# An antibody Fv against a LuxR-type helix-turn-helix protein

The target is an HTH LuxR-type domain-containing protein from Gammaproteobacteria, and the sequence used may be just one domain of it. The binder is a 228-residue antibody Fv.

Target: MGNESQVITIEIIIEQYGAALWRLATTMEFDRTKCEDLYQNMLIAIWQALPKLREQIHLKAYIFRIARNRAISHLAYETNQQDKVTLDFDVPFDANPITELLVQKRQQQLLAAIQALPLGQREVIALYFEGFSYAEIAEVLQISENNVGVRISRAGSKLSEILLP

Starting design: VH: QVQLVQSGAEVKKPGSSVKVSCKASGGDLFFGDIIWVRQAPGQGLEWMGRIMLLMVNMNYAQKFQGRVTITADKSTTTAYMELSSLRSEDTAVYYCARLYPGQVHPYTVDWGQGTLVTVSS VL: DIQMTQSPSTLSASVGDRVTITCRASQSVSGGVAWYQQKPGKAPKLLIYKTENLESGVPSRFSGSGSGTEFTLTISSLQPDDFATYYCQQEYSFPVTFGQGTKLEIK

The two are predicted to dock like this:
């Protein structure tokens, strides 16, 4: 029992995927405090799903599907709150998503460009940059691989326009 | 069609390093992944790692972690693979290949011609 | 990592024969497999992607099938140009993994 195959814990998932999950959150939520909340909600949802995670053949895809679903719910909630809050200051969505002094200016520009994409394109390109294959992205988002390819192509065209004059 | 042209064959001594180049021509490499695959004499294909050209993001096979470095120069559309602490078992043909997004192929692979690296005393 | 196991490792056949090469994955690969042909001194050439789709310019005598963990490459009527080594590759996840190869030799 004690030396059986690894028991998946939240600590193992954070060690392996925590940085990638944080980067996913930053592509979905621009406000640092709200992004930290989203990230914590992703981790909570993953923690609650641990029994099912241990049964999955495609563990990484399942983890990121949980995280993605929380990000969609977060965006829906924030859209409703934004619609009800009038006369707020415009939040510079591309001004301060990460706020790290060690982050290269070009990497900050790339994140801002990703954040400017429509949601469907943003999702695929964010996962693509984390090293997911088309098949894995299709599994996470529950769409066809052809649809993944179309969305990546469109995201790439827009990113080229923004980043490479 | 993208063409990948690799640097020429090399003979190296054990303990040294080799750096193989892979220059792409034609097509837009903005969204291309460059992968590296090697093939020892009489053996099969072995994936070593990849680099995503748009972001500085590399993934290496665990077998090569710590010995392989994959880099790219976007201005010259050239990728590099450096393997350190060479041993005789590293004698192989080293290939670069390109993967890029497309509607018909989730992965489309254009291969370089291969670079023979021989490690001998 | 997803391991790919091909069988047979060597196959002897005559021109006109129907040949089948099998590839088994250590776990389900929902993206399917690719098949490559490699001749001595040459880089691999893509034949089939996503299990059953023929790459442009590849003769129709090549076909692929399978799902889950079991995949096959079939050559319906072997031609002299088909004597080569064949590799499968899983298209699901990184690291990219290949079968060990099947050498198709003239009988």
């Amino acid at each position: 029992m004690g030396n059986e195959s690894q028991v998946i814990t939240i600590e193992i998932i954070i060690e392996q995927y925590g940085a990638a999950l944080w980067r996913l959150a930053t592509t979905m939520e621009f406000d640092r405090t709200k992004c930290e909340d989203l990230y914590q909600n992703m981790l909570i949802a993953i923690w609650q799903a641990l029994p099912k995670l241990r049964e999955q053949i495609h563990l990484k895809a399942y983890i990121f599907r949980i995280a993605r679903n929380r990000a969609i719910s977060h965006l829906a909630y924030e859209t409703n709150q934004q619609d009800k809050v009038t006369l707020d200051f415009d939040v510079p969505f591309d001004a301060n998503p990460i706020t790290e002094l060690l982050v290269q200016k070009r990497q900050q520009q790339l994140l801002a460009a990703i954040q400017a994409l429509p949601l469907g394109q943003r999702e695929v390109i964010a996962l693509y940059f984390e090293g997911f294959s088309y098949a894995e992205i299709a599994e996470v988002l529950q769409i066809s691989e052809n649809n993944v390819g179309v969305r990546i192509s469109r995201a790439g065209s827009k990113l080229s326009e923004i980043l490479l004059p | 069609q993208v063409q990948l042209v690799q640097s020429g064959a090399e003979v190296k001594k054990p303990g040294s390093s080799v750096k193989v180049s892979c220059k792409a021509s034609g097509g837009d490499l903005f969204f291309g992944d460059i992968i590296w695959v090697r093939q020892a004499p009489g053996q099969g294909l072995e994936w070593m790692g990849r680099i995503m050209l748009l972001m500085v993001n590399m993934n290496y096979a665990q077998k090569f972690q710590g010995r392989v470095t994959i880099t790219a120069d976007k201005s010259t559309t050239t990728a590099y693979m450096e393997l350190s602490s060479l041993r005789s078992e590293d004698t192989a043909v080293y290939y670069c290949a390109r993967l890029y997004p497309g509607q018909v192929h989730p992965y489309t692979v254009d291969w370089g011609q291969g670079t023979l690296v021989t490690v001998s005393s | 990592d997803i391991q790919m196991t091909q069988s047979p490792s060597t196959l002897s056949a005559s021109v006109g024969d129907r040949v089948t090469i099998t590839c088994r994955a250590s776990q389900s690969v929902s993206g399917g497999v690719a098949w490559y042909q490699q001749k001595p001194g040459k880089a691999p050439k893509l034949l089939i992607y996503k299990t059953e789709n023929l790459e442009s310019g590849v003769p129709s005598r090549f076909s692929g099938s399978g799902s889950g963990t079991e995949f096959t490459l079939t050559i319906s009527s072997l031609q002299p140009d088909d004597f080569a080594t064949y590799y499968c590759q899983q298209e699901y996840s990184f690291p990219v993994t290949f079968g060990q190869g099947t050498k198709l030799e003239i009988k």

The site is largely helical. It includes the aromatic residues Y128, F129 and Y134, the acidic E136 and E139, a C-terminal stretch around G156 and L159, and the loop residues H58 and S133.

Binder residues carry H: for heavy chain or L: for light chain, and target residues have no prefix. Numbering runs sequentially along each chain and follows no antibody scheme. All structures and effects on binding are computed, not measured. Each mutant is built on the best design so far, called the baseline, and compared with it.

## The heavy-chain loops and neighbouring CDR-L3

The first mutant combines H:F31Y and H:L54Y. In the starting design, H:F31 lies against G156 and L159, and H:L54 against F129. The pair is predicted to weaken binding, and the complex cannot be modelled reliably. Polar hydroxyls or extra bulk may fit this nonpolar surface poorly, though either mutation could be responsible.

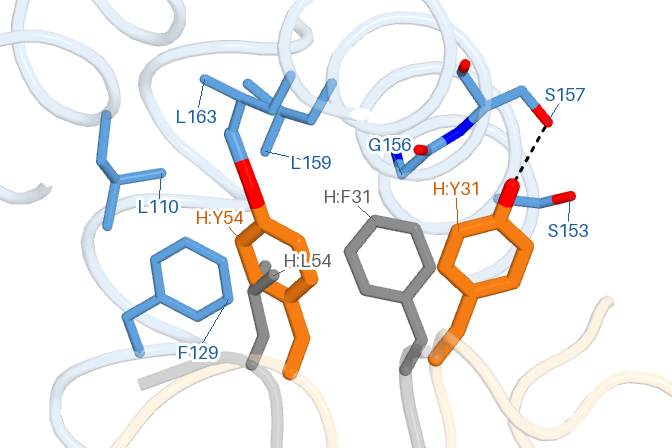
H:F31Y and H:L54Y near F129, G156 and L159, with old side chains in gray, new ones in orange and target residues in blue. Only one of the repeated predictions is pictured each time, with dashes for its possible hydrogen bonds; the text counts only contacts that most of the models share.

H:P106V comes with L:Y92S. The proline rests on Y134. The tyrosine hydrogen-bonds to H58 and E139, packs against both and against A135 and E136, and makes a backbone hydrogen bond to S133. This mutant scores below the baseline, with an uncertain pose. Serine is probably too short to cover the same surface, although the proline's loss may also count.

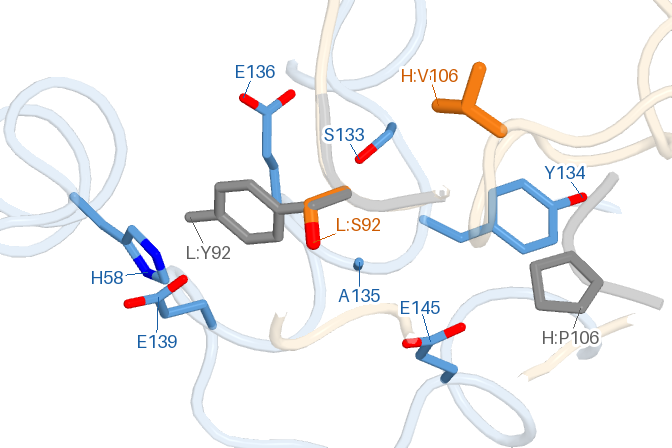
L:Y92S and H:P106V laid onto the earlier design's pose, near H58, Y134 and E139.

H:F30H and H:V104G replace a phenylalanine that sits against S160 and L164 and a valine with no stable target contact. Together they are predicted to be helpful, and both enter the baseline. H:H30 only grazes S160 and L164, while H:G104 brushes N146. Such light contacts do not explain the gain, and neither mutation is tested alone.

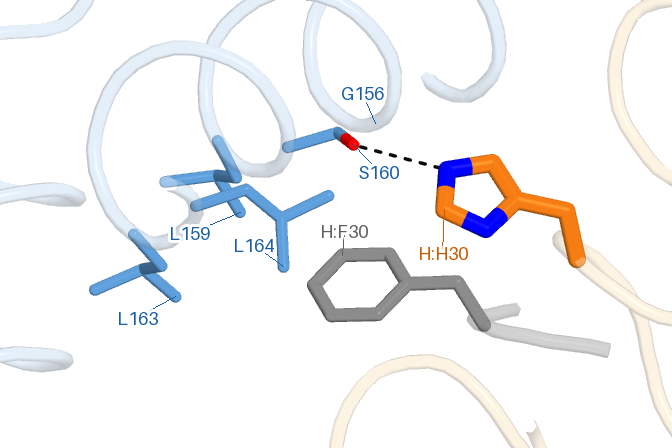
H:F30H beside S160, L163 and L164.

H:D33R and H:L54W alter the aspartate that hydrogen-bonds to Y128 and the leucine touching F129. The mutant is predicted to destabilize the complex severely and has no dependable pose. Arginine cannot accept a hydrogen bond as a carboxylate does, and both replacements are larger, so lost bonding and crowding are each plausible.

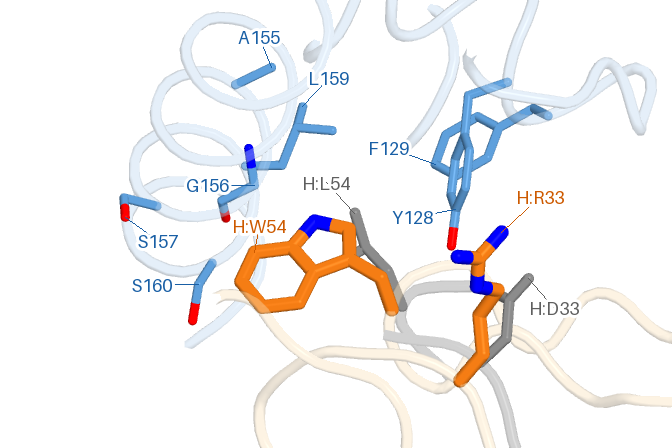
H:L54W and H:D33R laid onto the earlier design's pose, near Y128, F129 and L159.

H:Y100S removes a CDR-H3 ring that makes no lasting contact with the target. It is predicted to be harmless, scoring about level with the baseline, and is not kept. The serine also stays clear of the target, while H:L54 picks up a contact with G156. The ring seems to contribute little.

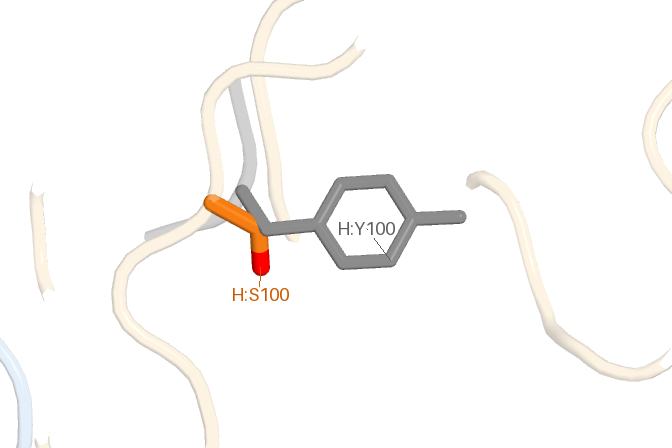
H:Y100S, with no target residue close enough to be drawn.

## The light chain facing H58 and the acidic patch

L:Y92T alone changes the tyrosine that bridges H58 and E139. It scores far below the baseline, and its placement on the target is unreliable. Threonine keeps a hydroxyl but holds it close to the backbone, which suggests that tyrosine's reach and broad ring matter here.

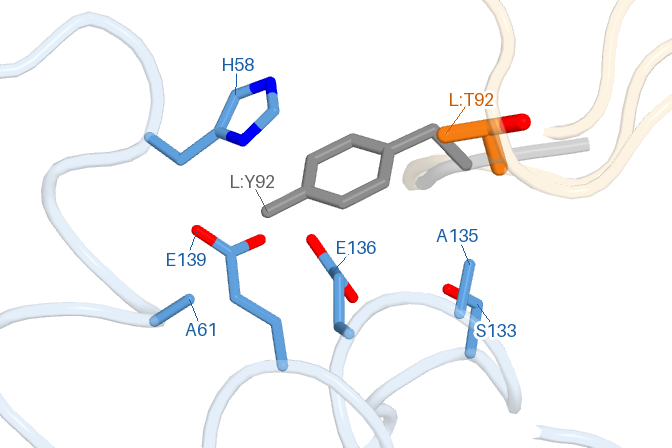
L:Y92T among H58, S133, A135, E136 and E139.

H:L54P is paired with L:E91M. The leucine packs against F129, whereas the glutamate only skims S133 and A135. The combination is predicted to diminish binding, and no trustworthy pose emerges. Proline may distort CDR-H2 while offering less nonpolar reach, but its effect cannot be separated from the methionine's.

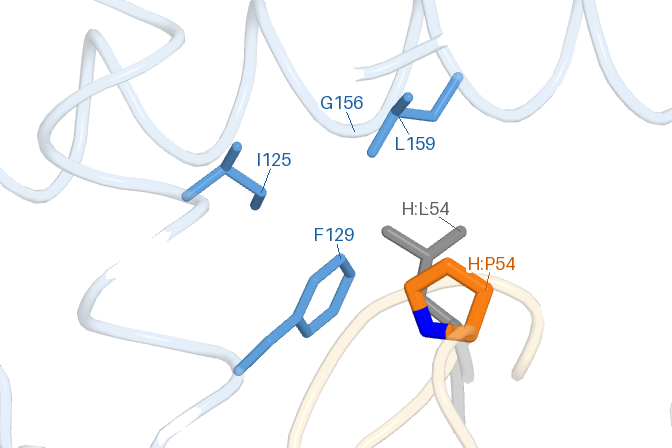
H:L54P near I125, F129, G156 and L159.

L:S30D and L:Y92R replace a serine at the fringe of E139 and E145 and the tyrosine spanning H58 and E139. They are predicted to be harmful, with the pose left in doubt. Arginine might seem suited to this acidic patch, but it lacks the aromatic ring, and the new aspartate could be repelled by the target's glutamates.

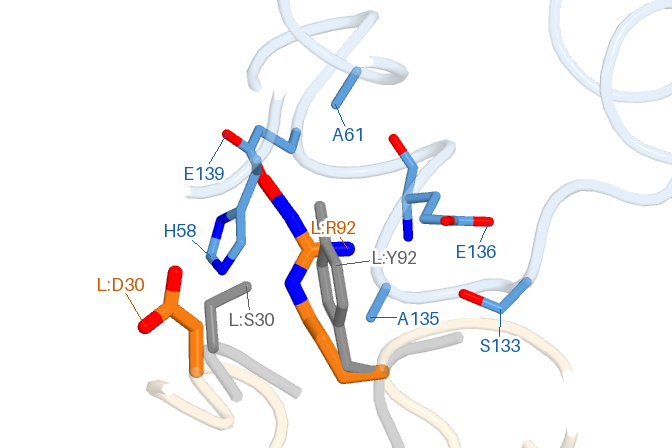
L:Y92R and L:S30D near H58, E136 and E139.

L:Q27S shortens a CDR-L1 glutamine that makes only glancing contact with H58. The mutant scores above the baseline and takes its place. The serine has no persistent target contact, so no new interaction accounts for the improvement. A smaller side chain may simply suit this edge of the interface.

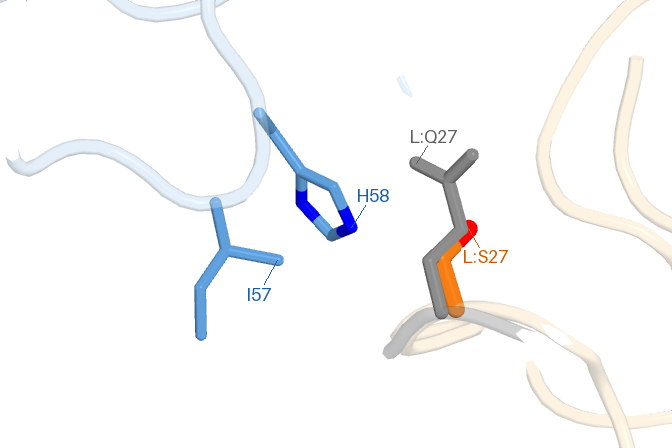
L:Q27S beside I57 and H58.

L:E91D trims one methylene from a glutamate that now just brushes A135. It is predicted to weaken binding sharply, and the model cannot place the Fv with confidence. So faint a contact does not explain the loss. The glutamate may instead support the shape of CDR-L3 or its fit against the heavy chain.

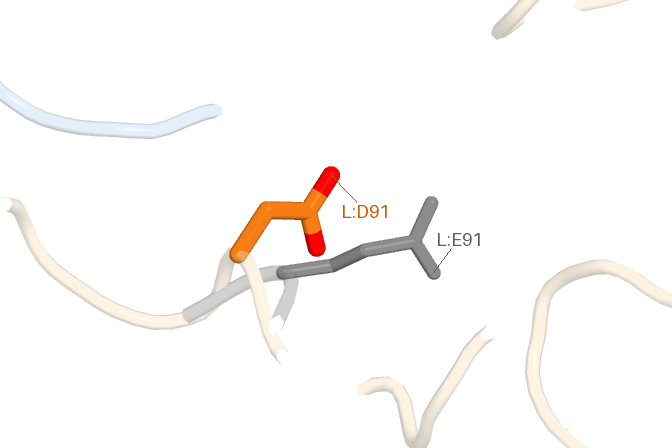
L:E91D, with no target residue near enough to appear.

L:Y92W and L:S93A change the tyrosine bonded to H58 and E139 and the adjacent serine, which lies against E136. This mutant falls far below the baseline and lacks a credible pose. Tryptophan is aromatic but has a different shape and no hydroxyl, so aromatic character may not suffice. The alanine also removes a hydroxyl and could share the blame.

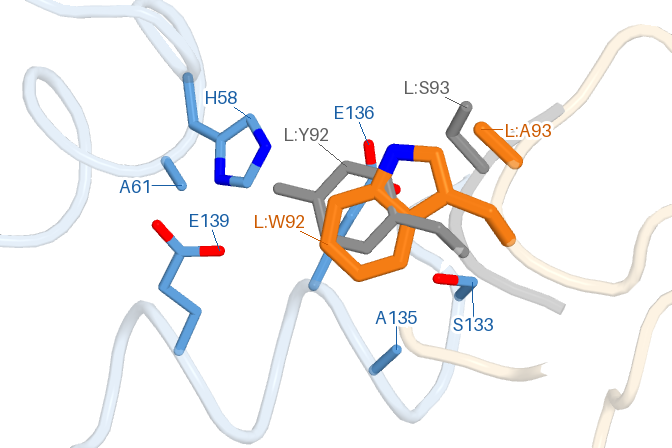
L:Y92W and L:S93A near H58, E136 and E139.

## CDR-H2 and the loops around Y134

H:M52K and H:N57D introduce two charges. The methionine packs against Y128 and F129, and the asparagine hydrogen-bonds to the F129 backbone. The pair is predicted to be very harmful, leaving the binding mode unresolved. Burying lysine against aromatic rings is likely costly, and aspartate lacks the amide that can donate a hydrogen bond to a backbone carbonyl.

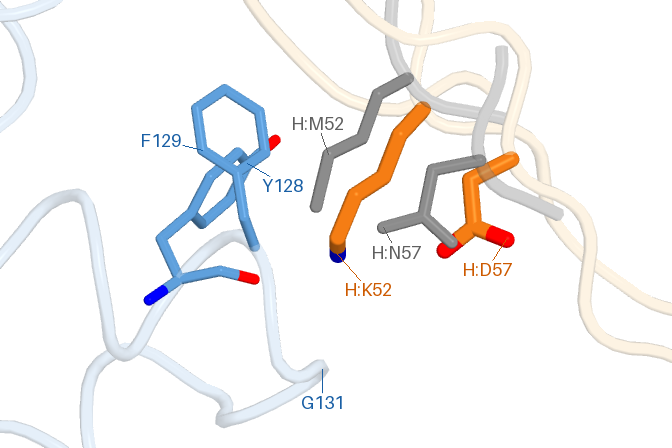
H:M52K and H:N57D beside Y128, F129 and G131.

H:Y107I and L:E91Y exchange a tyrosine resting on Y134 and the glutamate at the edge of A135. The mutant is predicted to destabilize the complex greatly, and its pose is uncertain. Isoleucine gives up a ring against Y134, but L:E91 is already sensitive to a subtler change, so either mutation could be enough.

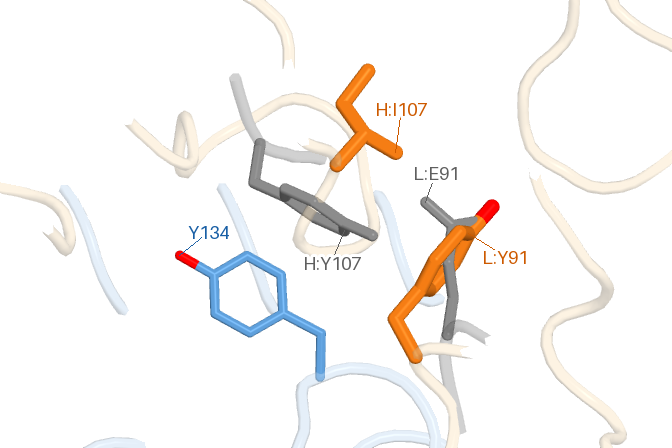
L:E91Y and H:Y107I with Y134.

H:L54S accompanies L:S30K. In this baseline the leucine touches both F129 and L159, while the serine lies at the margin of H58, E139 and E145. Predicted binding is much diminished, with no reliable pose. Serine probably leaves the nonpolar patch uncovered, and any attraction between lysine and the glutamates does not rescue the mutant.

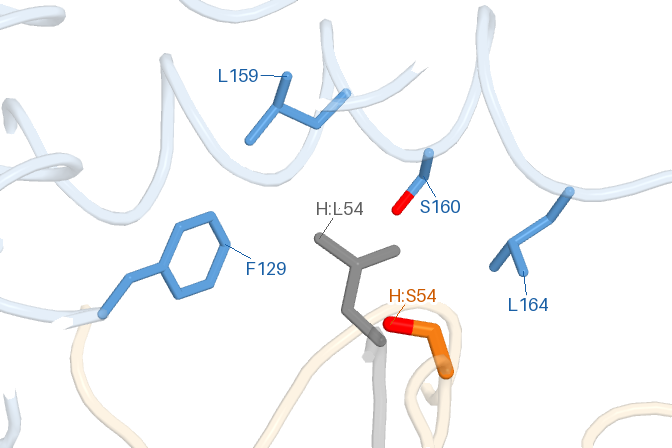
H:L54S laid onto the earlier design's pose, near F129, L159, S160 and L164.

## Around H58 and S133

L:S28N and L:V96F change a serine with a backbone hydrogen bond to H58 and a valine that has no consistent target contact. They are predicted to boost binding greatly, and both join the baseline. L:N28 retains the backbone bond and now also packs against H58, L:F96 reaches S133, and L:S93 gains a hydrogen bond to E136. The larger side chains appear to fill space on either side of L:Y92, though their separate contributions are unknown.

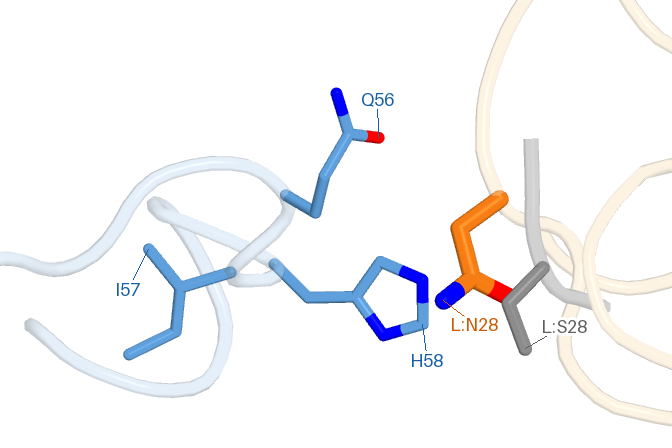
L:S28N beside Q56, I57 and H58.

H:G102T and L:Y92V replace a glycine that grazes N146 and the tyrosine linking H58 to E139. The mutant scores far below the baseline. L:V92 keeps the backbone bond to S133 and packs on A135, but loses H58, E136 and E139, and L:N28 no longer packs against H58. H:T102 makes no regular target contact. A new hydrogen bond from H:R50 to the G131 backbone does not compensate. The missing tyrosine contacts are the likeliest cause, although the threonine may contribute.

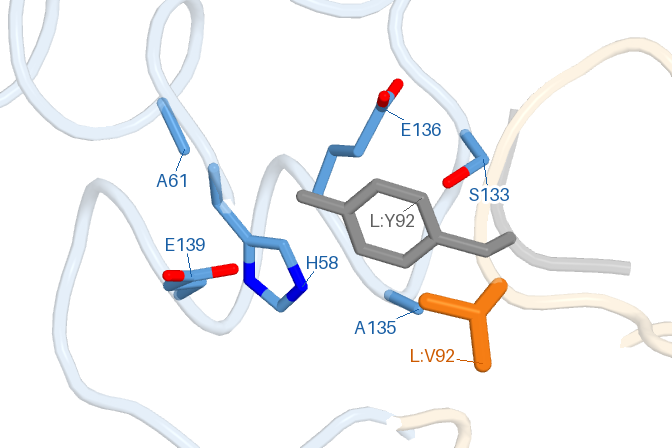
L:Y92V among H58, S133, A135, E136 and E139.

L:Y92K and L:F96M remove two rings, the tyrosine across H58 and E139 and the phenylalanine against S133. This is predicted to weaken binding substantially, and the pose is doubtful. As with arginine, a positive charge seems a poor substitute for the tyrosine, and flexible methionine may also fill the space by S133 less well.

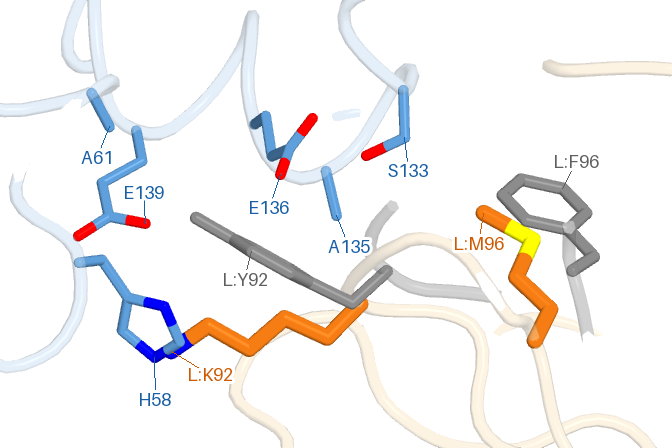
L:Y92K and L:F96M near H58, S133, E136 and E139.

## What the predictions favor at this site

The best design carries H:F30H, H:V104G, L:Q27S, L:S28N and L:V96F. It scores far above the starting design, and its interface is modelled with confidence.

Final design: VH: QVQLVQSGAEVKKPGSSVKVSCKASGGDLHFGDIIWVRQAPGQGLEWMGRIMLLMVNMNYAQKFQGRVTITADKSTTTAYMELSSLRSEDTAVYYCARLYPGQGHPYTVDWGQGTLVTVSS VL: DIQMTQSPSTLSASVGDRVTITCRASSNVSGGVAWYQQKPGKAPKLLIYKTENLESGVPSRFSGSGSGTEFTLTISSLQPDDFATYYCQQEYSFPFTFGQGTKLEIK

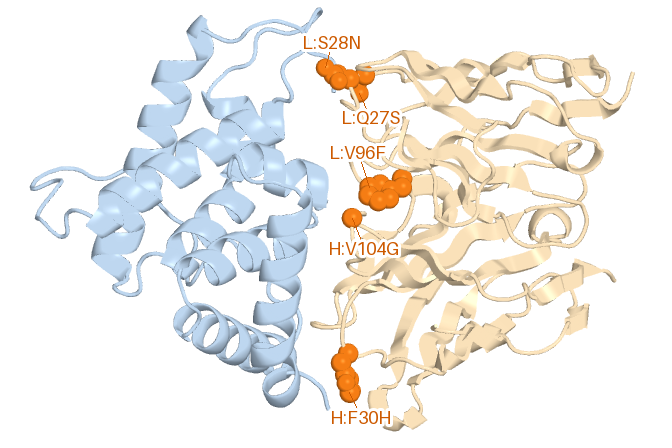
The whole final complex, with the target in pale blue, the binder in pale orange and side chains that differ from the start as orange spheres.

On the light chain, the predictions favor tyrosine at L:92, with a ring to cover the H58–E139 surface and a hydroxyl to bond there. All six mutants that replace it score lower, though only threonine is tested alone. Around it they favor L:N28 against H58, L:S93 bonded to E136, and L:F96 joining L:F94 against S133. Serine is preferred to glutamine at L:27, and L:E91 is best retained despite its minimal contact.

On the heavy chain, they favor flexible nonpolar side chains at H:M52, H:L54 and H:M55 around F129, flanked by hydrogen bonds from H:D33 to Y128 and from H:N57 to the F129 backbone. H:F31 covers I152, S153 and G156, while H:P101, H:P106 and H:Y107 gather around Y134. The evidence here comes from modelled contacts and paired mutations, so individual preferences are less certain. H:H30 and H:G104 are favored as a pair, and H:100 tolerates serine.

The predictions argue against new charges beside Y128 and F129, against aromatics, proline or serine at H:54, and against trading the L:92 tyrosine for a positive charge merely because the nearby target surface is acidic.